The target was an XRE family transcriptional regulator from Pseudomonadota.

Target sequence: MSLPAIRRNNVLVLFGEFVAEHAANGAEPLGLAARFAQKLQISASMWSQIKKGRVISDKLARQIESHCGKAPLWLDAPQAAEPLPDAGEERFVELARQAYRAQNARGKRALRTILLEHANPPEGKSPR

Starting minibinder sequence: MTKAERWFAFIGEQMLDLAQQAGVAYKIIDKLIKGEEVSEDEEKYLRNYIKQWINLILLAIKVKEEAQQ

Folding the sequences together gives this model.
């Protein structure tokens, strides 16, 4: 997996958190992308290009980390998304239940397999 | 446009951008379908990609519910 893909994935996670915070605070969506770009100290045009696949340079990666309160090199390794407040978890569980019920037996099996692998990592404690 | 319609348009734009990243996620999902091993780094990447989709869906549901109040 390439460094540019890792960096793009991570910065999009940061943007998603920014959007969720502002939506929870009653913000309008107009200008949110520009406000995130301002937080990163880049132009809105640059942010749009990054979302569309422009490579994030080493210099810019360190800049993004700094403005988002992350340690140097945070952007360069795959990160687990930080937990959001648990209202999203409850909605996710209900969405997952609905998706499961809509699947035939083959689809149910595929979904369970994917979820099981992520719930039971190789080192893992398995919550019961 | 209403506030809800502006949020739905924004969410749609984010979904289009997110879909452009599907290639890496698809390769990881294909490994899972074939029963091949997936590295810890690949698992984290896929989890983050899926969470971004789920978060957009949850946001859309929230916007719809608030517009109905």
């Amino acid at each position: 997996m390439s460094l540019p893909a890792i960096r793009r994935n991570n910065v999009l996670v940061l943007f998603g958190e920014f959007v969720a915070e502002h939506a929870a605070n009653g913000a309008e969506p107009l200008g949110l992308a520009a406000r995130f770009a301002q937080k990163l100290q880049i132009s809105a045009s640059m942010w749009s290009q990054i979302k569309k696949g422009r490579v994030i340079s080493d210099k810019l990666a360190r800049q993004i980390e700094s403005h988002c309160g992350k340690a140097p090199l945070w952007l360069d390794a795959p990160q687990a998304a930080e937990p959001l407040p648990d209202a999203g978890e409850e909605r996710f569980v209900e969405l997952a239940r609905q998706a499961y019920r809509a699947q035939n037996a083959r689809g149910k099996r595929a979904l369970r397999t994917i979820l099981l692998e992520h719930a039971n990592p190789p080192e893992g404690k398995s919550p019961r | 446009m209403t506030k809800a319609e502006r949020w739905f348009a924004f969410i749609g734009e984010q979904m289009l951008d997110l879909a452009q990243q599907a290639g890496v996620a698809y390769k990881i999902i294909d490994k899972l379908i074939k029963g091949e091993e997936v590295s810890e780094d690949e698992e984290k990447y896929l989890r983050n990609y899926i969470k971004q989709w789920i978060n957009l869906i949850l946001l859309a549901i929230k916007v719809k519910e608030e517009a109905q109040q």

All complexes were modelled, and every binding outcome drawn from them was a prediction rather than a measurement.

## Variant 1

The binder edits were V to K at position 24, in helix 1, and E to I at position 65, in helix 2. V24 rested against target M1, while E65 had no steady partner. Introducing both lowered predicted binding. No reliable complex emerged; a charge beside the nonpolar methionine may have been unwelcome, although the edits were not separated.

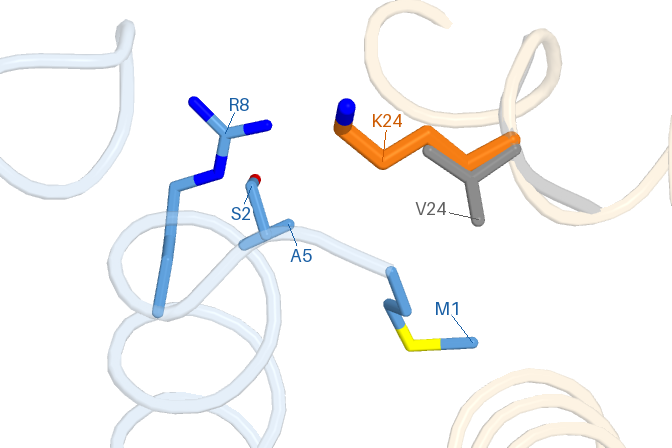
V to K at position 24, with the old side chain gray, the new one orange, and target M1, S2, A5 and R8 blue. These views use one predicted model apiece and draw its polar contacts as dashes; only those that persist from model to model count as bonds in the text.

## Variant 2

Y to L at position 45 replaced a helix 2 ring lying against target M1, A5 and N9. This binder was predicted to underperform the parent sequence. Its placement was uncertain, but leucine probably covered less of that surface.

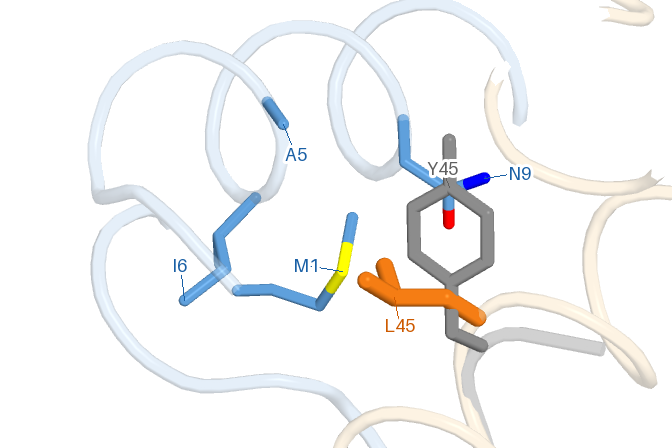
Y to L at position 45, beside target M1, A5, I6 and N9.

## Variant 3

N to D at position 48 altered a helix 2 amide that touched target V13 and hydrogen-bonded to the backbone of target Q79 and A81. The effect was a large reduction in predicted binding. No dependable pose resulted. Aspartate's charged side chain cannot donate hydrogen bonds, plausibly a poor match for backbone carbonyls.

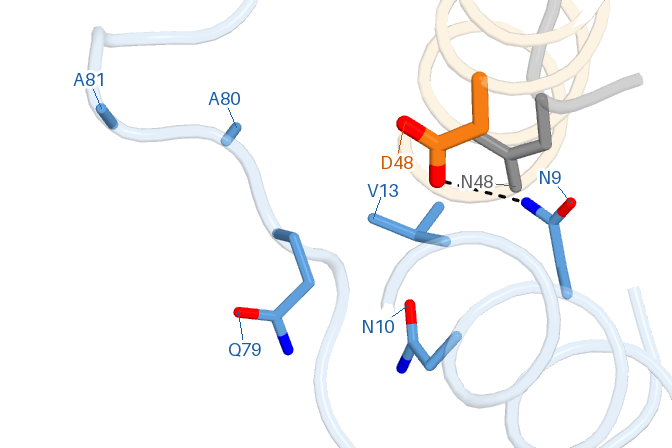
N to D at position 48, near target V13, Q79 and A81.

## Variant 4

R to Y at position 6 accompanied Y to N at position 45. Binder R6, in helix 1, formed a salt bridge with target E28 and touched P29; Y45 covered target M1, A5 and N9. This binder was computed to bind far more weakly than the parent sequence. Its pose was unresolved, and losing either the charge pair or the ring packing could have contributed.

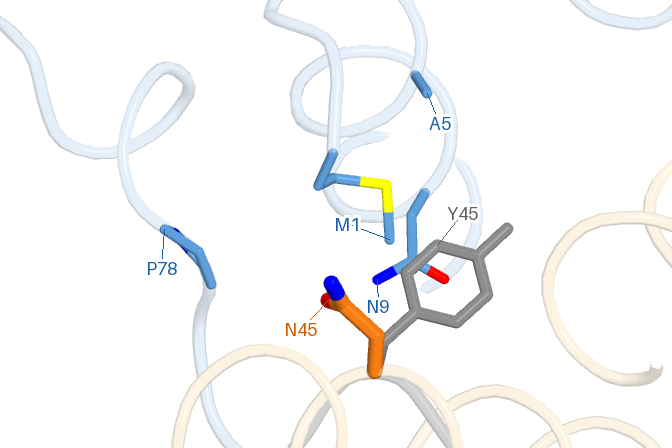
Y to N at position 45, with target M1, A5, N9 and P78.

## Variant 5

Helix 2 received D to M at position 41 and Q to W at position 52. D41 had touched target P78, and Q52 target L12 and V13. The prediction was that the pair weakened binding. New contacts could not be assigned, though tryptophan may have been too bulky against the target helix.

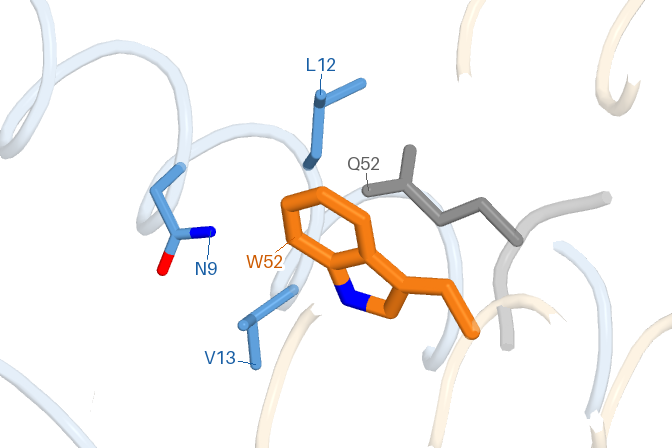
Q to W at position 52, facing target N9, L12 and V13.

## Variant 6

E to L at position 42 and K to V at position 62 replaced helix 2 residues that grazed the target, the former at M1 and the latter at A23 and A24. Introducing them lowered predicted binding. The complex was poorly defined, and such faint original contacts did not explain the loss.

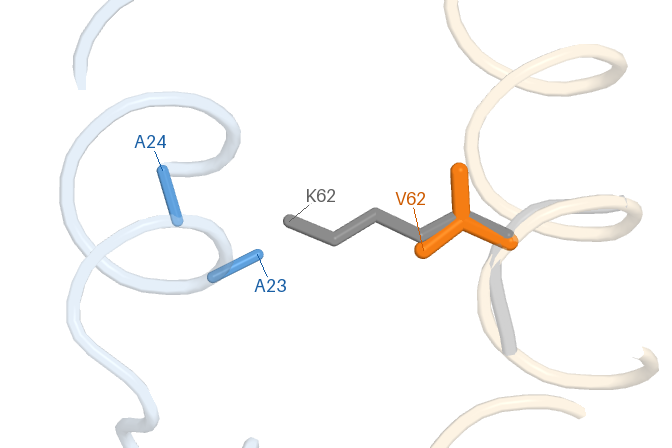
K to V at position 62, near target A23 and A24.

## Variant 7

Helix 1 received W to K at position 7 and Q to L at position 14. W7 nestled among target V19, A23, E28, P29 and L32 and hydrogen-bonded to the A27 backbone; Q14 hydrogen-bonded to target K51. This binder fell far short of the parent sequence in prediction. It could not be placed reliably. Losing the indole from a largely nonpolar pocket seemed the likelier cause, though neither edit was tested alone.

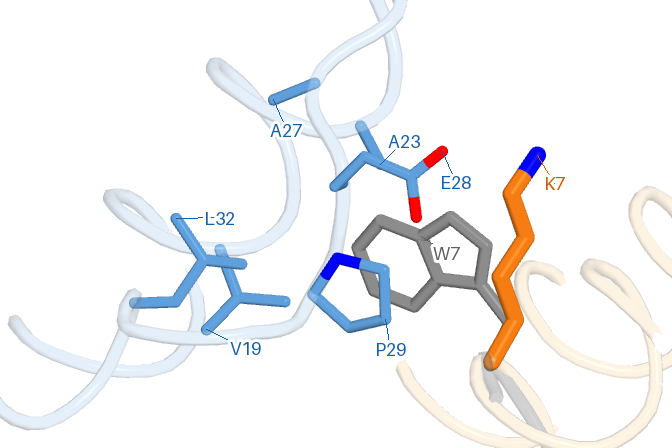
W to K at position 7, laid onto the parent's pose, among target V19, A23, A27, E28, P29 and L32.

## Variant 8

E to D at position 43 shortened a helix 2 residue with no persistent target contact. This did essentially nothing to predicted binding, and the edit was not kept. Aspartate preserved the charge and likewise found no partner, although binder K44 gained contact with target A80.

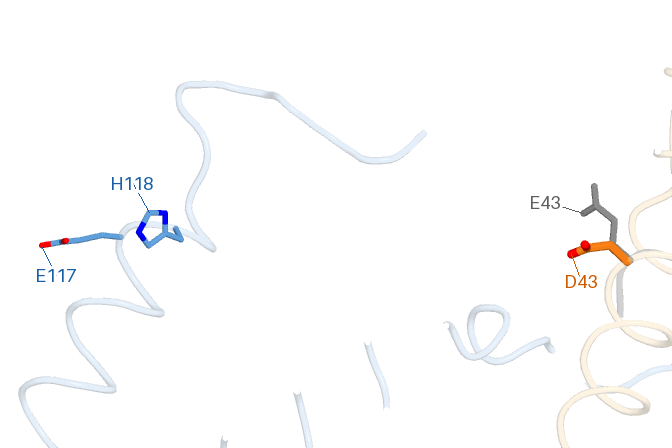
E to D at position 43, with target E117 and H118.

## Variant 9

Y to I at position 45 exchanged the ring on target M1, A5 and N9 for a branched aliphatic group. This binder was computed to bind more weakly than the parent sequence. No trustworthy pose emerged, but as with leucine, hydrophobicity alone apparently could not replace tyrosine.

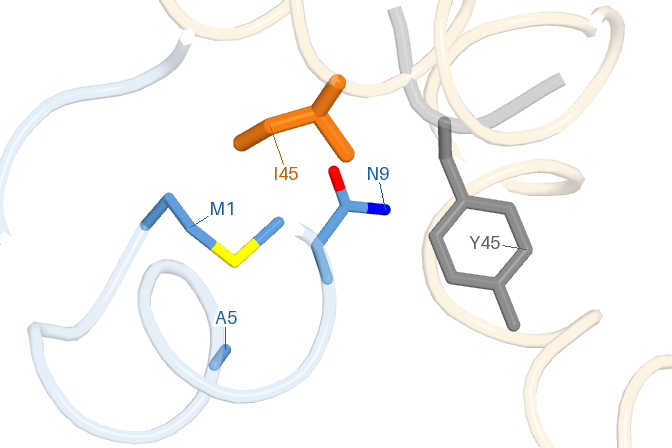
Y to I at position 45, beside target M1, A5 and N9.

## Variant 10

D to L at position 41 was paired with N to H at position 48. D41 had met target P78, and N48 target V13 and the Q79 and A81 backbone. The pair was expected to weaken binding, so the starting design remained the parent sequence. The geometry was uncertain; histidine may have crowded the site, but its effect was not isolated.

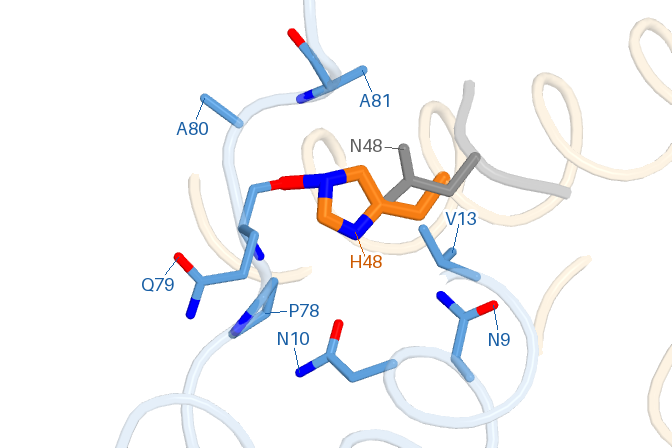
N to H at position 48, near target V13, P78, Q79 and A81.

## Variant 11

V to W at position 24 enlarged the helix 1 residue touching target M1. Introducing it raised predicted binding, and the edit was carried forward. W24 reached both M1 and A5 of the target, while binder K44 gained contact with target Q79 and A80. The broad indole probably buried more of the target's nonpolar N-terminal surface.

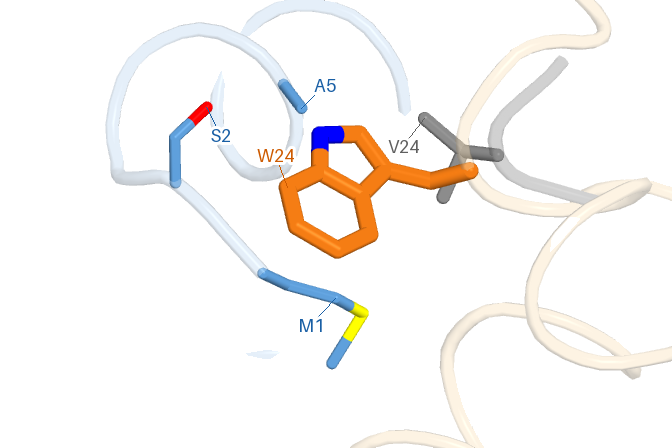
V to W at position 24, beside target M1, S2 and A5.

## Variant 12

D to T at position 17 replaced a helix 1 residue that formed a salt bridge with target K51. This binder was predicted to outperform the parent sequence and succeeded it. T17 lay against target L12 and K51, and binder Q14 lost its hydrogen bond to that lysine. Packing by threonine's methyl group may have been worth more than polar interactions competing with water.

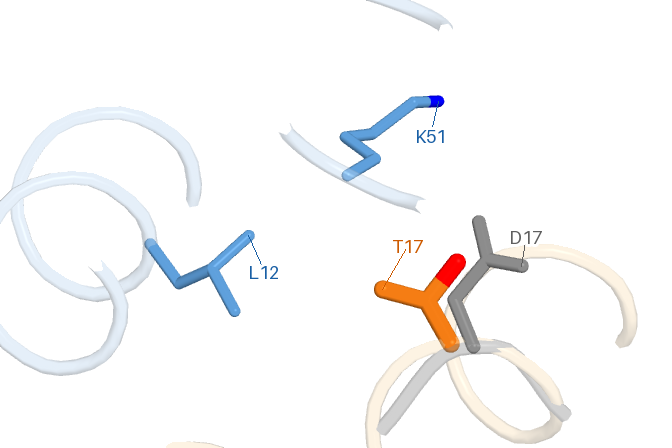
D to T at position 17, with the old binder laid onto the new pose beside target L12 and K51.

## Variant 13

K to T at position 64 changed a residue late in helix 2 that lacked a steady target partner. The effect on predicted binding was negligible, and the parent sequence stood. Threonine also made no lasting contact, consistent with a position outside the interface.

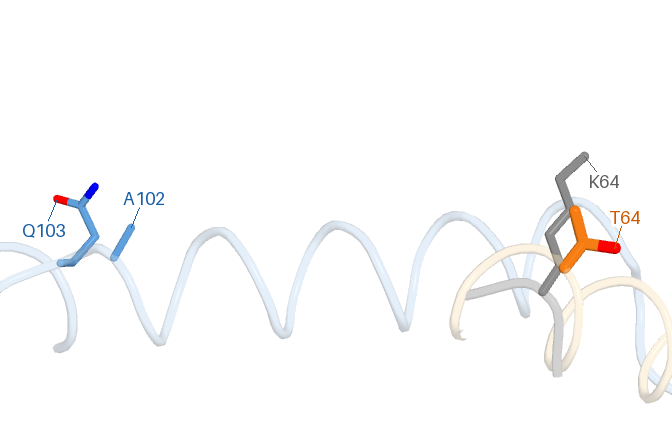
K to T at position 64, with target A102 and Q103.

## Variant 14

Helix 2 received N to S at position 48 and K to R at position 51. N48 had touched target V13 and A81 and hydrogen-bonded to the Q79 backbone; binder K51 had formed a salt bridge with target E82 and touched L84. This binder was computed to bind far more strongly and became the parent sequence.

S48 hydrogen-bonded to target N9, while R51 hydrogen-bonded to the backbone of target E82 and P83 and lay against P83 and L84. Binder Q52 also gained a hydrogen bond to target N9, binder Q14 met target F15, and binder K44 left target A80. A small hydroxyl may have fitted better beside N9, and arginine's several donors may have suited the loop, but the credit could not be divided.

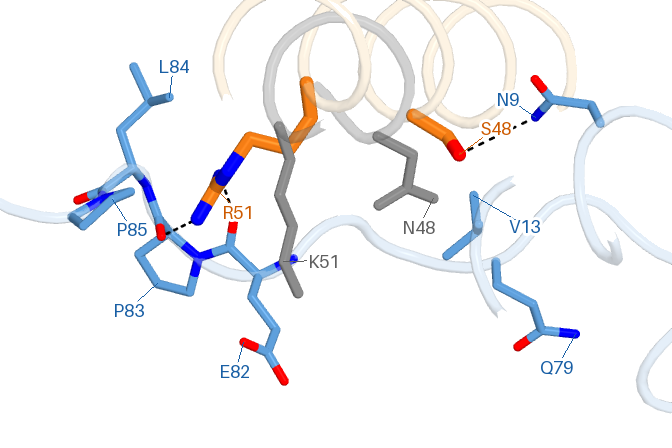
N to S at position 48 and K to R at position 51, with target N9, E82, P83 and L84.

## Variant 15

K to E at position 3 came with K to R at position 62. K3, early in helix 1, hydrogen-bonded to the target G26 backbone and touched E28; K62 skimmed target A23 and A24. Binding was predicted to be about unchanged, and neither edit was retained. E3 sat near the like-charged target E28, whereas R62 touched target L84 and hydrogen-bonded to the P85 backbone. Binder S48 and N55 gained hydrogen bonds to that loop, while binder R6 and K44 lost packing. Gains and losses may have cancelled.

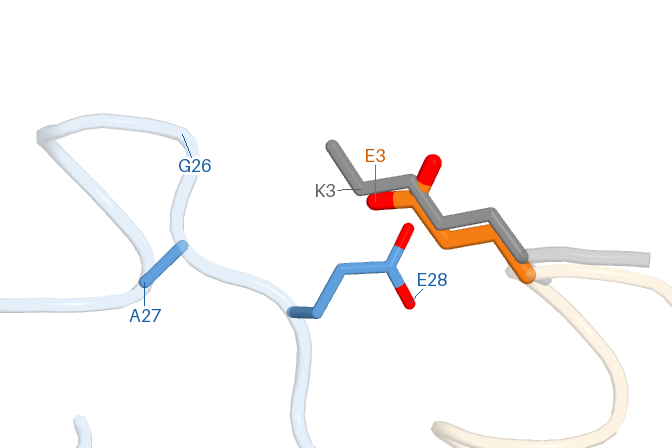
K to E at position 3, near target G26, A27 and E28.

## Variant 16

Y to H at position 49 altered a helix 2 residue that only brushed target N9. Introducing it lowered predicted binding, and it was dropped. Histidine brushed N9 similarly, but binder R51 lost its backbone hydrogen bonds to target E82 and P83, and binder K44 left target Q79. This suggested an indirect effect on the loop contacts.

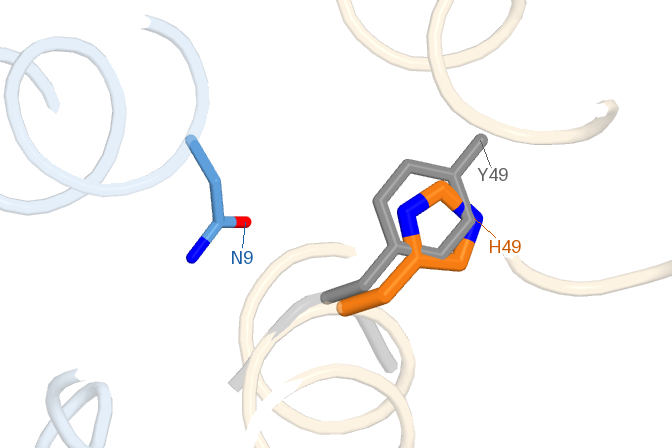
Y to H at position 49, beside target N9.

## Variant 17

E to Q at position 66 neutralized a helix 2 residue near the like-charged target E94. This binder was predicted to perform like the parent sequence, which was kept. Glutamine made no steady contact, so any repulsion relieved was probably minor.

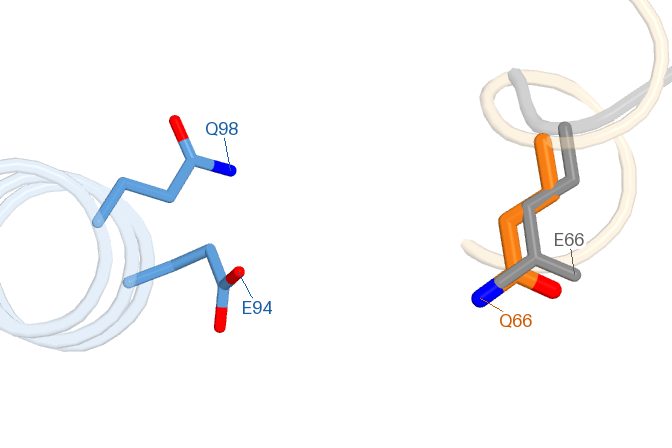
E to Q at position 66, with target E94 and Q98.

## Variant 18

Helix 1 received Q to N at position 21 and Y to L at position 26. Q21 had touched and hydrogen-bonded to target R8; Y26 had no stable target contact. The pair was expected to strengthen binding, and both edits were kept. N21 still touched R8 but hydrogen-bonded instead to the target K51 backbone, while L26 remained unengaged. Binder Q14, W24 and L58 lost contact with target F15, S2 and P85, respectively. The shorter amide may have been better placed, though a contribution from L26 could not be excluded.

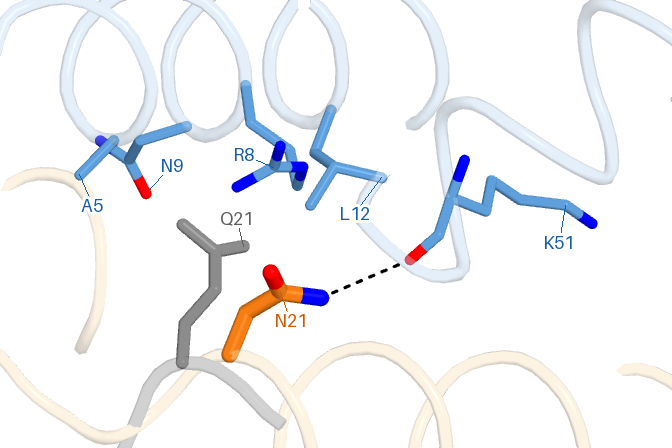
Q to N at position 21, near target R8, L12 and K51.

## The resulting design

Variant 18 was the best overall, with predicted binding far better than that of the start. It carried T17, N21, W24, L26, S48 and R51, and its interface was modelled with confidence.

Final sequence: MTKAERWFAFIGEQMLTLAQNAGWALKIIDKLIKGEEVSEDEEKYLRSYIRQWINLILLAIKVKEEAQQ

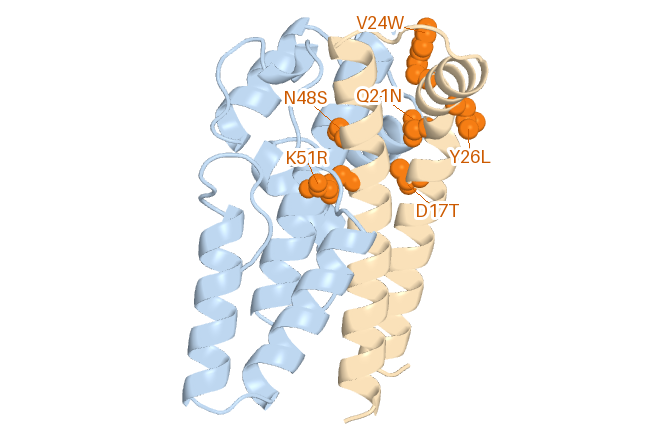
The final complex, with the target pale blue, the binder pale orange and side chains differing from the start as orange spheres.

The predictions favored aromatic binder residues on two target surfaces: W7, alongside the untested F10, against V19, P29 and L32, and W24 and Y45 around M1 and the adjoining helix. They also favored threonine at position 17 against target L12 and K51. Within paired edits, they preferred a short amide at 21, a small hydroxyl at 48 facing target N9, and arginine at 51 along the backbone of target E82 and P83. Binder R6 supplied a positive charge for target E28, and binder Q52 an amide for target N9.

The predictions disfavored aliphatic replacements for Y45, aspartate at 48 and histidine at 49. Less certainly, because the edits came in pairs, they argued against replacing R6 or W7, lysine at 24, bulkier residues at 48 or 52, and nonpolar residues at 41, 42 or 62.